Substitutions in an antibody Fv against an AraC family regulator

The target is an AraC family transcriptional regulator from Bacillota, possibly a single domain of the protein. Its site is largely helical and mixes charged side chains with exposed tyrosines and aliphatic groups.

Target sequence: MDKIYIKIINKTEDYIEENKHRKITLEDVANNINLSPYHFHRLFTKYSKETLNQFVTRMKMERSAMFLVVNKDITITEIAYKYGYTSSSSYNKAFKKYYGVSPTEYRKARMEKL

Starting Fv: VH: EVQLQQSGPELVKPGASVKMSCKASGYTFTRYEMHWVKQKPGQGLEWIGYIFPENGNTKYNEKFKGKATLTSDKSSSTAYMELSSLTSEDSAVYYCARGIPFDYWGQGTLVTVSA VL: DIVMTQSPATLSVTPGDRVSLSCRASQSISKVLHWYRQKSHESPRLLIKYASTLESGIPSRFSGSGSGSDFTLSINSVEPEDVGVYYCQNNLLLPLTFGSGTKLEIK

Here is the predicted structure of the unmutated complex.
Amino acid sequence: MDKIYIKIINKTEDYIEENKHRKITLEDVANNINLSPYHFHRLFTKYSKETLNQFVTRMKMERSAMFLVVNKDITITEIAYKYGYTSSSSYNKAFKKYYGVSPTEYRKARMEKL
Amino acid sequence: EVQLQQSGPELVKPGASVKMSCKASGYTFTRYEMHWVKQKPGQGLEWIGYIFPENGNTKYNEKFKGKATLTSDKSSSTAYMELSSLTSEDSAVYYCARGIPFDYWGQGTLVTVSA
Amino acid sequence: DIVMTQSPATLSVTPGDRVSLSCRASQSISKVLHWYRQKSHESPRLLIKYASTLESGIPSRFSGSGSGSDFTLSINSVEPEDVGVYYCQNNLLLPLTFGSGTKLEIK
């Protein structure tokens, strides 16, 4: 594994988490880590099987899933907006496509039971 | 780079307690669950539970309630697990792992319980 | 608790072989299933997440498929470095559970 790629991925993940409420572009990410958009794209596509947009979507799905489990009181609508979705419907659709279950079903499944 | 550095091996007597650590670096410690996994020699993996460092919330596998206690210290980016009332059944390697999924694992802490 | 059943327990192969490892959950866990490899004296390493998504840095010869209760990890051309124990993990329902493992070894 190329250590430079791992470092770039970690910085990209931090940037996405800090900016998850808005649209994230290749230029935004590249500029944040002091790479040209062309250089960033070349390195990213060399080591990743997914596009930046797919990566951002996956990150939002993974992070929001963790967040909704550990924060029992947040509504699905609130978390959808927190992660930059324009409606709970669009968030639900993306979440279900990624996980095969709705956000509500996911939260219930991860709750501890007697 | 993400790293989970666990404390060294422990040789302890039955009935004692042990507290091990998992120091995280290379990411924002409070944004991820920290999970703990047991592996007895030559055997499979068993999930113990997790802590979410931001708020200290924990969940435990029922089998480990009363046996394991999970804590964390945000200022040092370190998660801890204490095992109490040790028996030979507790002899194992114990891993910390960043969730979810478990994309980064510590190197493991070997606990040996011997009379 | 969700029981994760892996088969075979041991798989002896020749480099270049295509192999498939089976994992069955005792009830549906949708796509929330991960695969790990543990080499001798090492920590487990994530290979495949959510049944079919390859973890960054894992060689493309690895792939995953399945949903619900039946899952498969495939290696399309085994290399000597692939030796180790492969575990599937239920990550939907608490308690989180691992399969008993499939040991992959070279003849």

Nothing here was measured: all structures and outcomes come from computational prediction. Binder residues are marked HC (heavy chain) or LC (light chain), numbered sequentially along each; unmarked residues are the target's. Each mutant is made from, and compared with, the working design, the best so far.

What do HC Y32L and HC F52A do together?

Prediction: They are expected to hurt, and the complex loses a dependable pose. HC Y32 hydrogen-bonds to R63 and rests against R63 and M66, while HC F52 covers V70. Leucine cannot make that bond and alanine offers little surface, so either could be responsible.

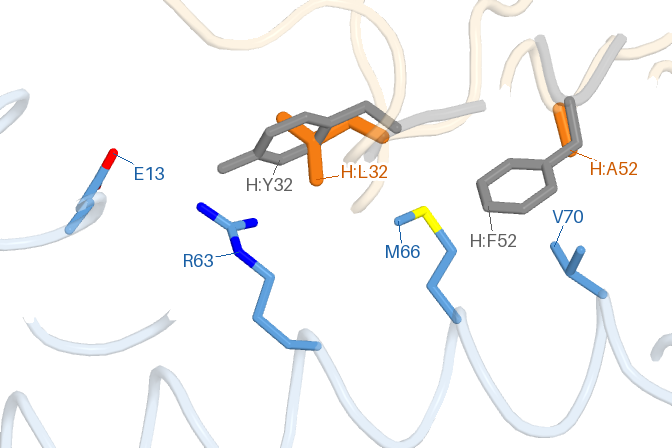
HC Y32L and HC F52A near R63, M66 and V70, with old side chains gray, new ones orange and target residues blue. In every panel, a dashed line is a polar contact in that particular model; the discussion ignores those that don't recur across predictions.

How does the Fv respond to LC K31R with LC Y50D?

Prediction: The pair is expected to help, and becomes the working design. LC R31 only grazes Y98 and Y99, losing the lysine's bond to the K97 backbone. LC D50 keeps the tyrosine's contact with Y99, drops Y98 and sits near like-charged E62. LC V32 gains packing on Y99, but these contacts hardly explain the improvement.

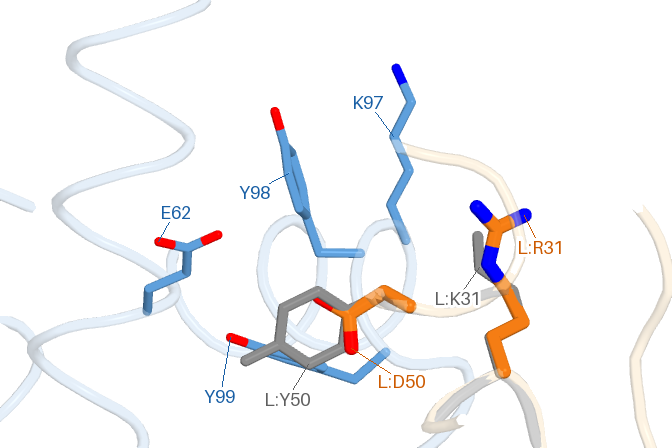
LC K31R and LC Y50D with E62, K97, Y98 and Y99.

What about HC E33Y with HC G99M?

Prediction: These are expected to hurt badly, leaving the binding mode uncertain. HC E33 lies against M66 and V70, and HC G99 skims M66. Both replacements add bulk, which may crowd this surface.

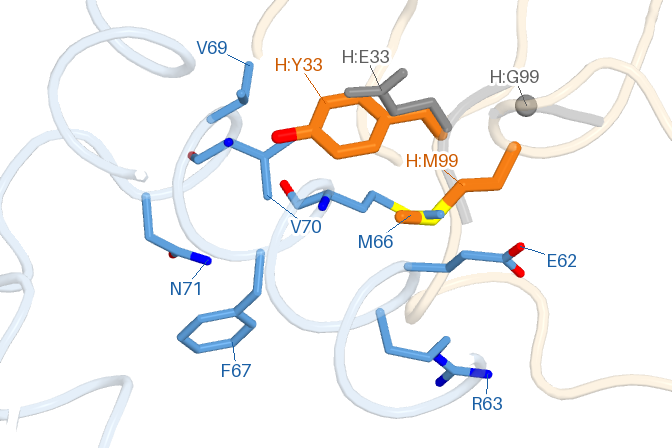
HC E33Y and HC G99M overlaid on the earlier pose, near M66 and V70.

What follows from HC N55R and LC L94F?

Prediction: The combination is expected to hurt greatly. HC N55 brushes V70 and N71, and LC L94 packs against R110 and K113. With larger side chains at both positions, no reliable pose emerges.

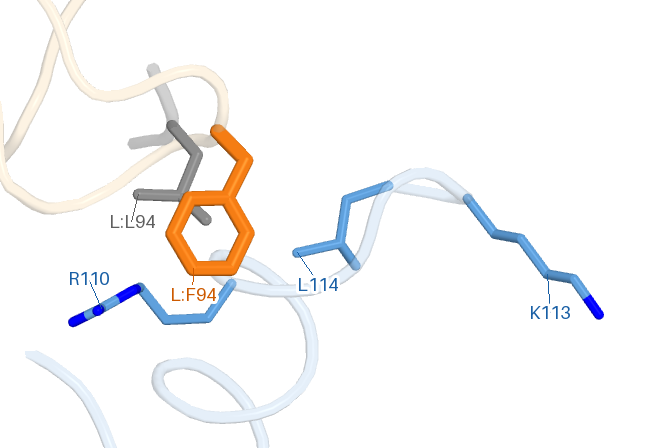
LC L94F beside R110, K113 and L114.

How do HC R98K and LC T53D fare?

Prediction: They too are expected to hurt severely, and the Fv cannot be placed with confidence. HC R98 only grazes E13, as LC T53 does R58. Such light contacts do not account for the loss.

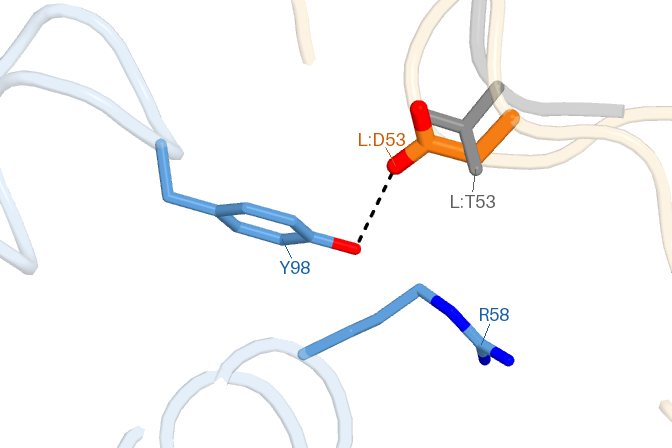
LC T53D with R58 and Y98.

What does LC L94F do alone?

Prediction: By itself it is expected to hurt badly, again without a trustworthy pose. The stems of R110 and K113 apparently accommodate leucine better than a broad, rigid ring. This suffices to explain the earlier double mutant, leaving HC N55R's effect unknown.

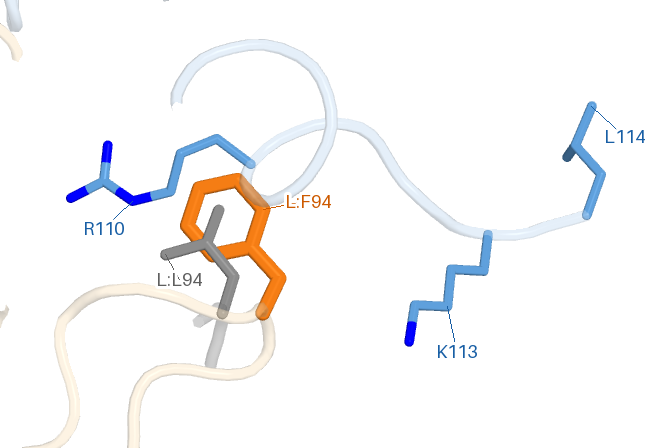
LC L94F against R110, K113 and L114.

What happens with LC D50G?

Prediction: Glycine is expected to hurt. It removes the negative charge near E62, but also the packing on Y99, and makes no lasting contact. A side chain here seems worth more than relief from repulsion.

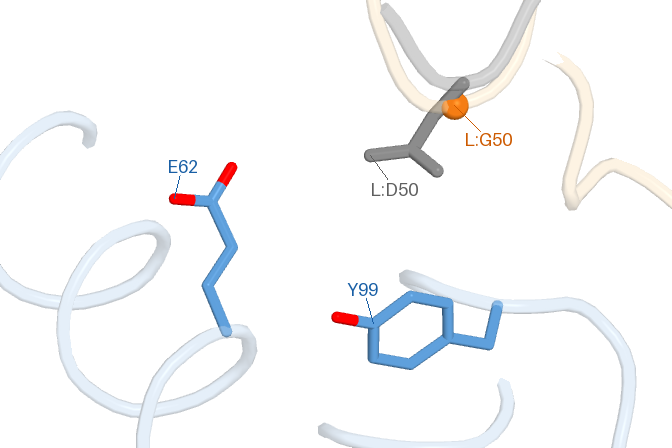
LC D50G near E62 and Y99.

And LC V32A?

Prediction: This small trim is expected to hurt a great deal, making the pose doubtful. Valine packs against Y99, and alanine is probably too short to preserve that nonpolar contact.

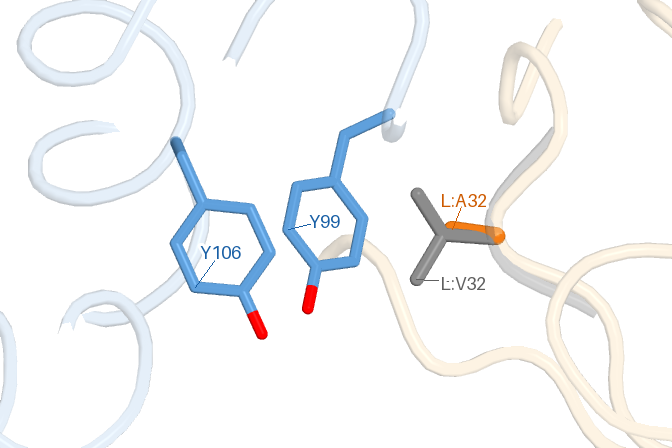
LC V32A overlaid on the earlier pose, with Y99 and Y106.

What comes of HC Y50R with LC S56G?

Prediction: They are expected to make little difference, so the working design stands. Tyrosine's packing on V70 gives way to arginine's glancing contact with V69 and V70. LC position 56 stays peripheral, brushing M1 instead of Y5. Neither original side chain appears essential.

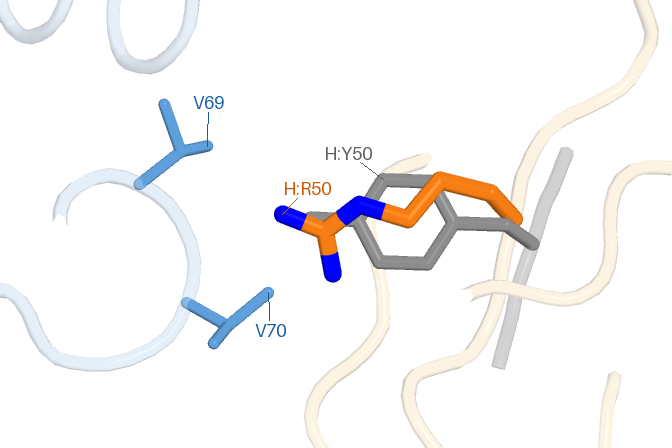
HC Y50R beside V69 and V70.

How about HC N55Q with HC I100W?

Prediction: Together they are expected to hurt sharply, and no convincing pose remains. HC N55 lightly meets V70 and N71, and HC I100 just reaches M66 and R110. Tryptophan may be too large there, although the glutamine could contribute.

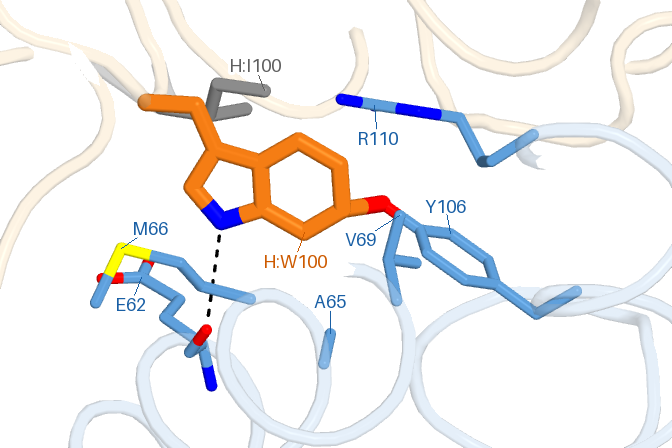
HC I100W among E62, M66, Y106 and R110.

What is the effect of LC D50Y with LC N91G?

Prediction: This mutant is expected to hurt. The restored tyrosine packs on E62, Y98 and Y99, and HC E33 gains a salt bridge to R110. However, LC V32 leaves Y99, and LC position 91 loses its backbone hydrogen bond to R110, perhaps because glycine loosens the loop. Either substitution could carry the cost.

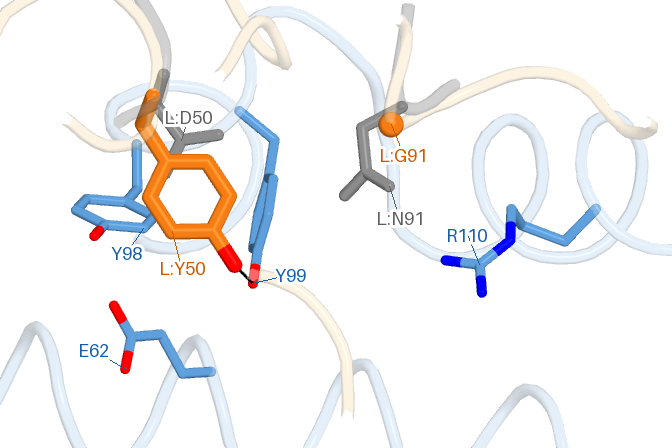
LC D50Y and LC N91G with E62, Y98, Y99 and R110.

Where do HC F52I and LC L92I lead?

Prediction: They are expected to hurt heavily, leaving the pose unresolved. HC F52 packs on V70, and LC L92 on Y106 and A109. Isoleucine is also hydrophobic but branches closer to the backbone, so shape may matter at one or both positions.

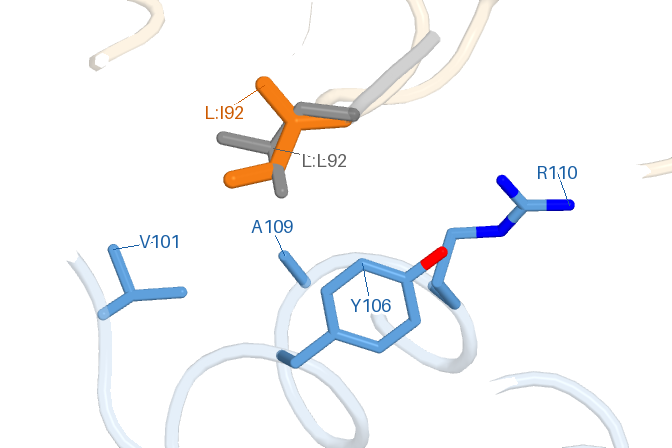
LC L92I near V101, Y106, A109 and R110.

What does HC P101N change?

Prediction: It is expected to help greatly, and joins the working design. Proline makes no stable target contact, whereas asparagine hydrogen-bonds to E62. HC F52 and HC I100 settle against M66, the HC R31 backbone bonds to R63, and HC E33 leaves M66 and V70. A hydrogen-bond donor facing the acid, plus a freer CDR-H3 backbone, plausibly explains the gain.

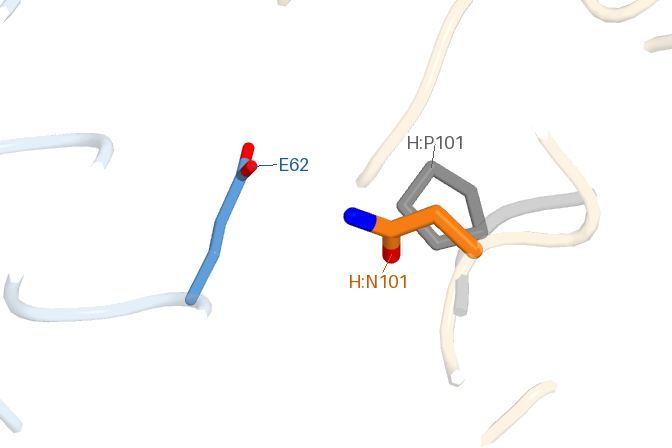
HC P101N with E62.

What results from HC N55D and LC S30A?

Prediction: They are expected to leave things about level, and are not kept. HC position 55 still just touches V70, while LC position 30 trades a bond to the Y99 backbone for packing on G100. Gains elsewhere, including a salt bridge from HC E33 to R110, may offset losses such as that from HC R31 to E18.

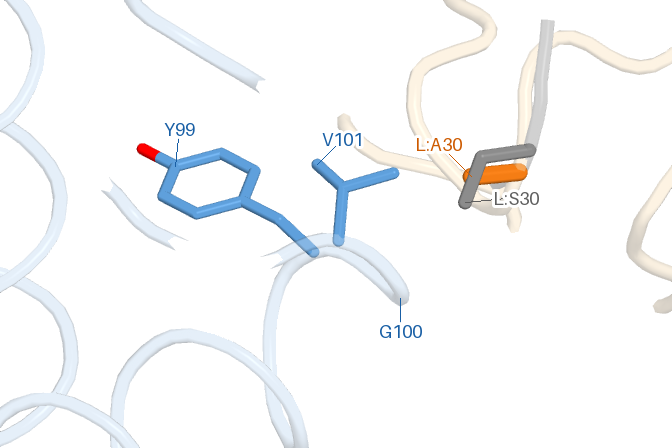
LC S30A beside Y99, G100 and V101.

And LC S30T with LC T53D?

Prediction: This pairing is expected to hurt. LC T30 retains the bond to the Y99 backbone and adds packing on G100. LC D53 gives up threonine's packing on R58 and merely grazes Y98. LC K49 loses its salt bridge to E62, and LC D50 leaves Y99. The aspartate is the likelier cause, though it is never tested alone.

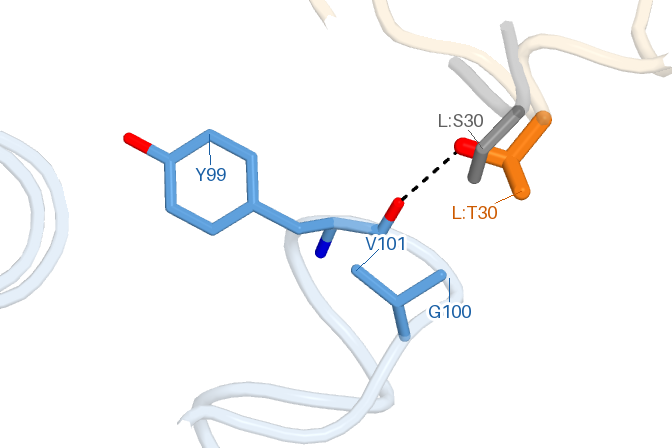
LC S30T beside Y99, G100 and V101.

What do HC I100N and LC L96S do?

Prediction: They are expected to help, and both enter the working design. Asparagine keeps isoleucine's packing on M66 and adds hydrogen bonds to Y106 and R110. Serine abandons leucine's contact with R110, possibly making room. HC E33 also regains M66, and LC V32 meets Y106. The credit cannot be divided between the substitutions.

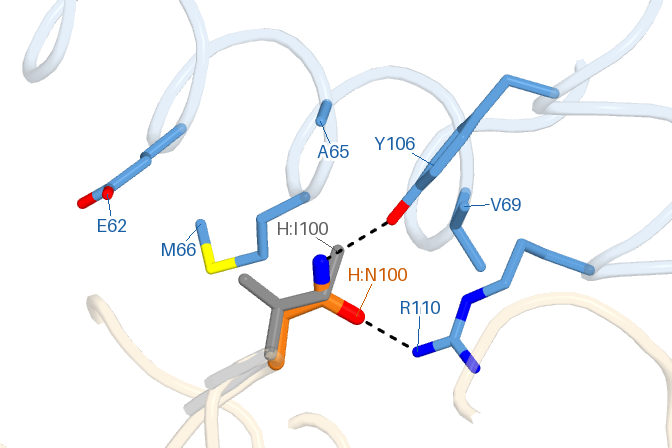
HC I100N among E62, M66, Y106 and R110.

This mutant is the best overall, carrying HC I100N, HC P101N, LC K31R, LC Y50D and LC L96S. It is predicted to be far better than the start, with a confidently modelled interface.

Final Fv: VH: EVQLQQSGPELVKPGASVKMSCKASGYTFTRYEMHWVKQKPGQGLEWIGYIFPENGNTKYNEKFKGKATLTSDKSSSTAYMELSSLTSEDSAVYYCARGNNFDYWGQGTLVTVSA VL: DIVMTQSPATLSVTPGDRVSLSCRASQSISRVLHWYRQKSHESPRLLIKDASTLESGIPSRFSGSGSGSDFTLSINSVEPEDVGVYYCQNNLLLPSTFGSGTKLEIK

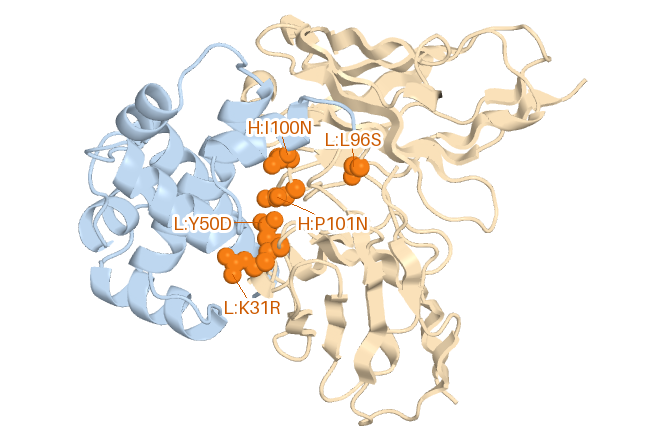
The final complex, with the target pale blue, the binder pale orange and changed side chains as orange spheres.

What does this target want from a binder?

The predictions favor well-fitted nonpolar contacts: HC F52 on V70, HC Y32 on R63, LC V32 by Y99 or Y106, LC L92 on Y106 and A109, and LC L94 along R110 and K113. In CDR-H3 they favor compact polar side chains. Asparagine at HC 100 reaches Y106 and R110, and asparagine at HC 101 gives the clearest single gain, although its bond to E62 is not evident in the final model. At LC 50, aspartate against Y98 and Y99 is preferred to glycine. HC R31 and LC K49 supply positive partners for D14, E18 and E62.

The predictions argue against a ring at LC 94 and against trimming LC 32 or LC 50. Less certainly, since these come only in pairs, they discourage added bulk at HC 33, HC 99 and HC 100, and aspartate at LC 53.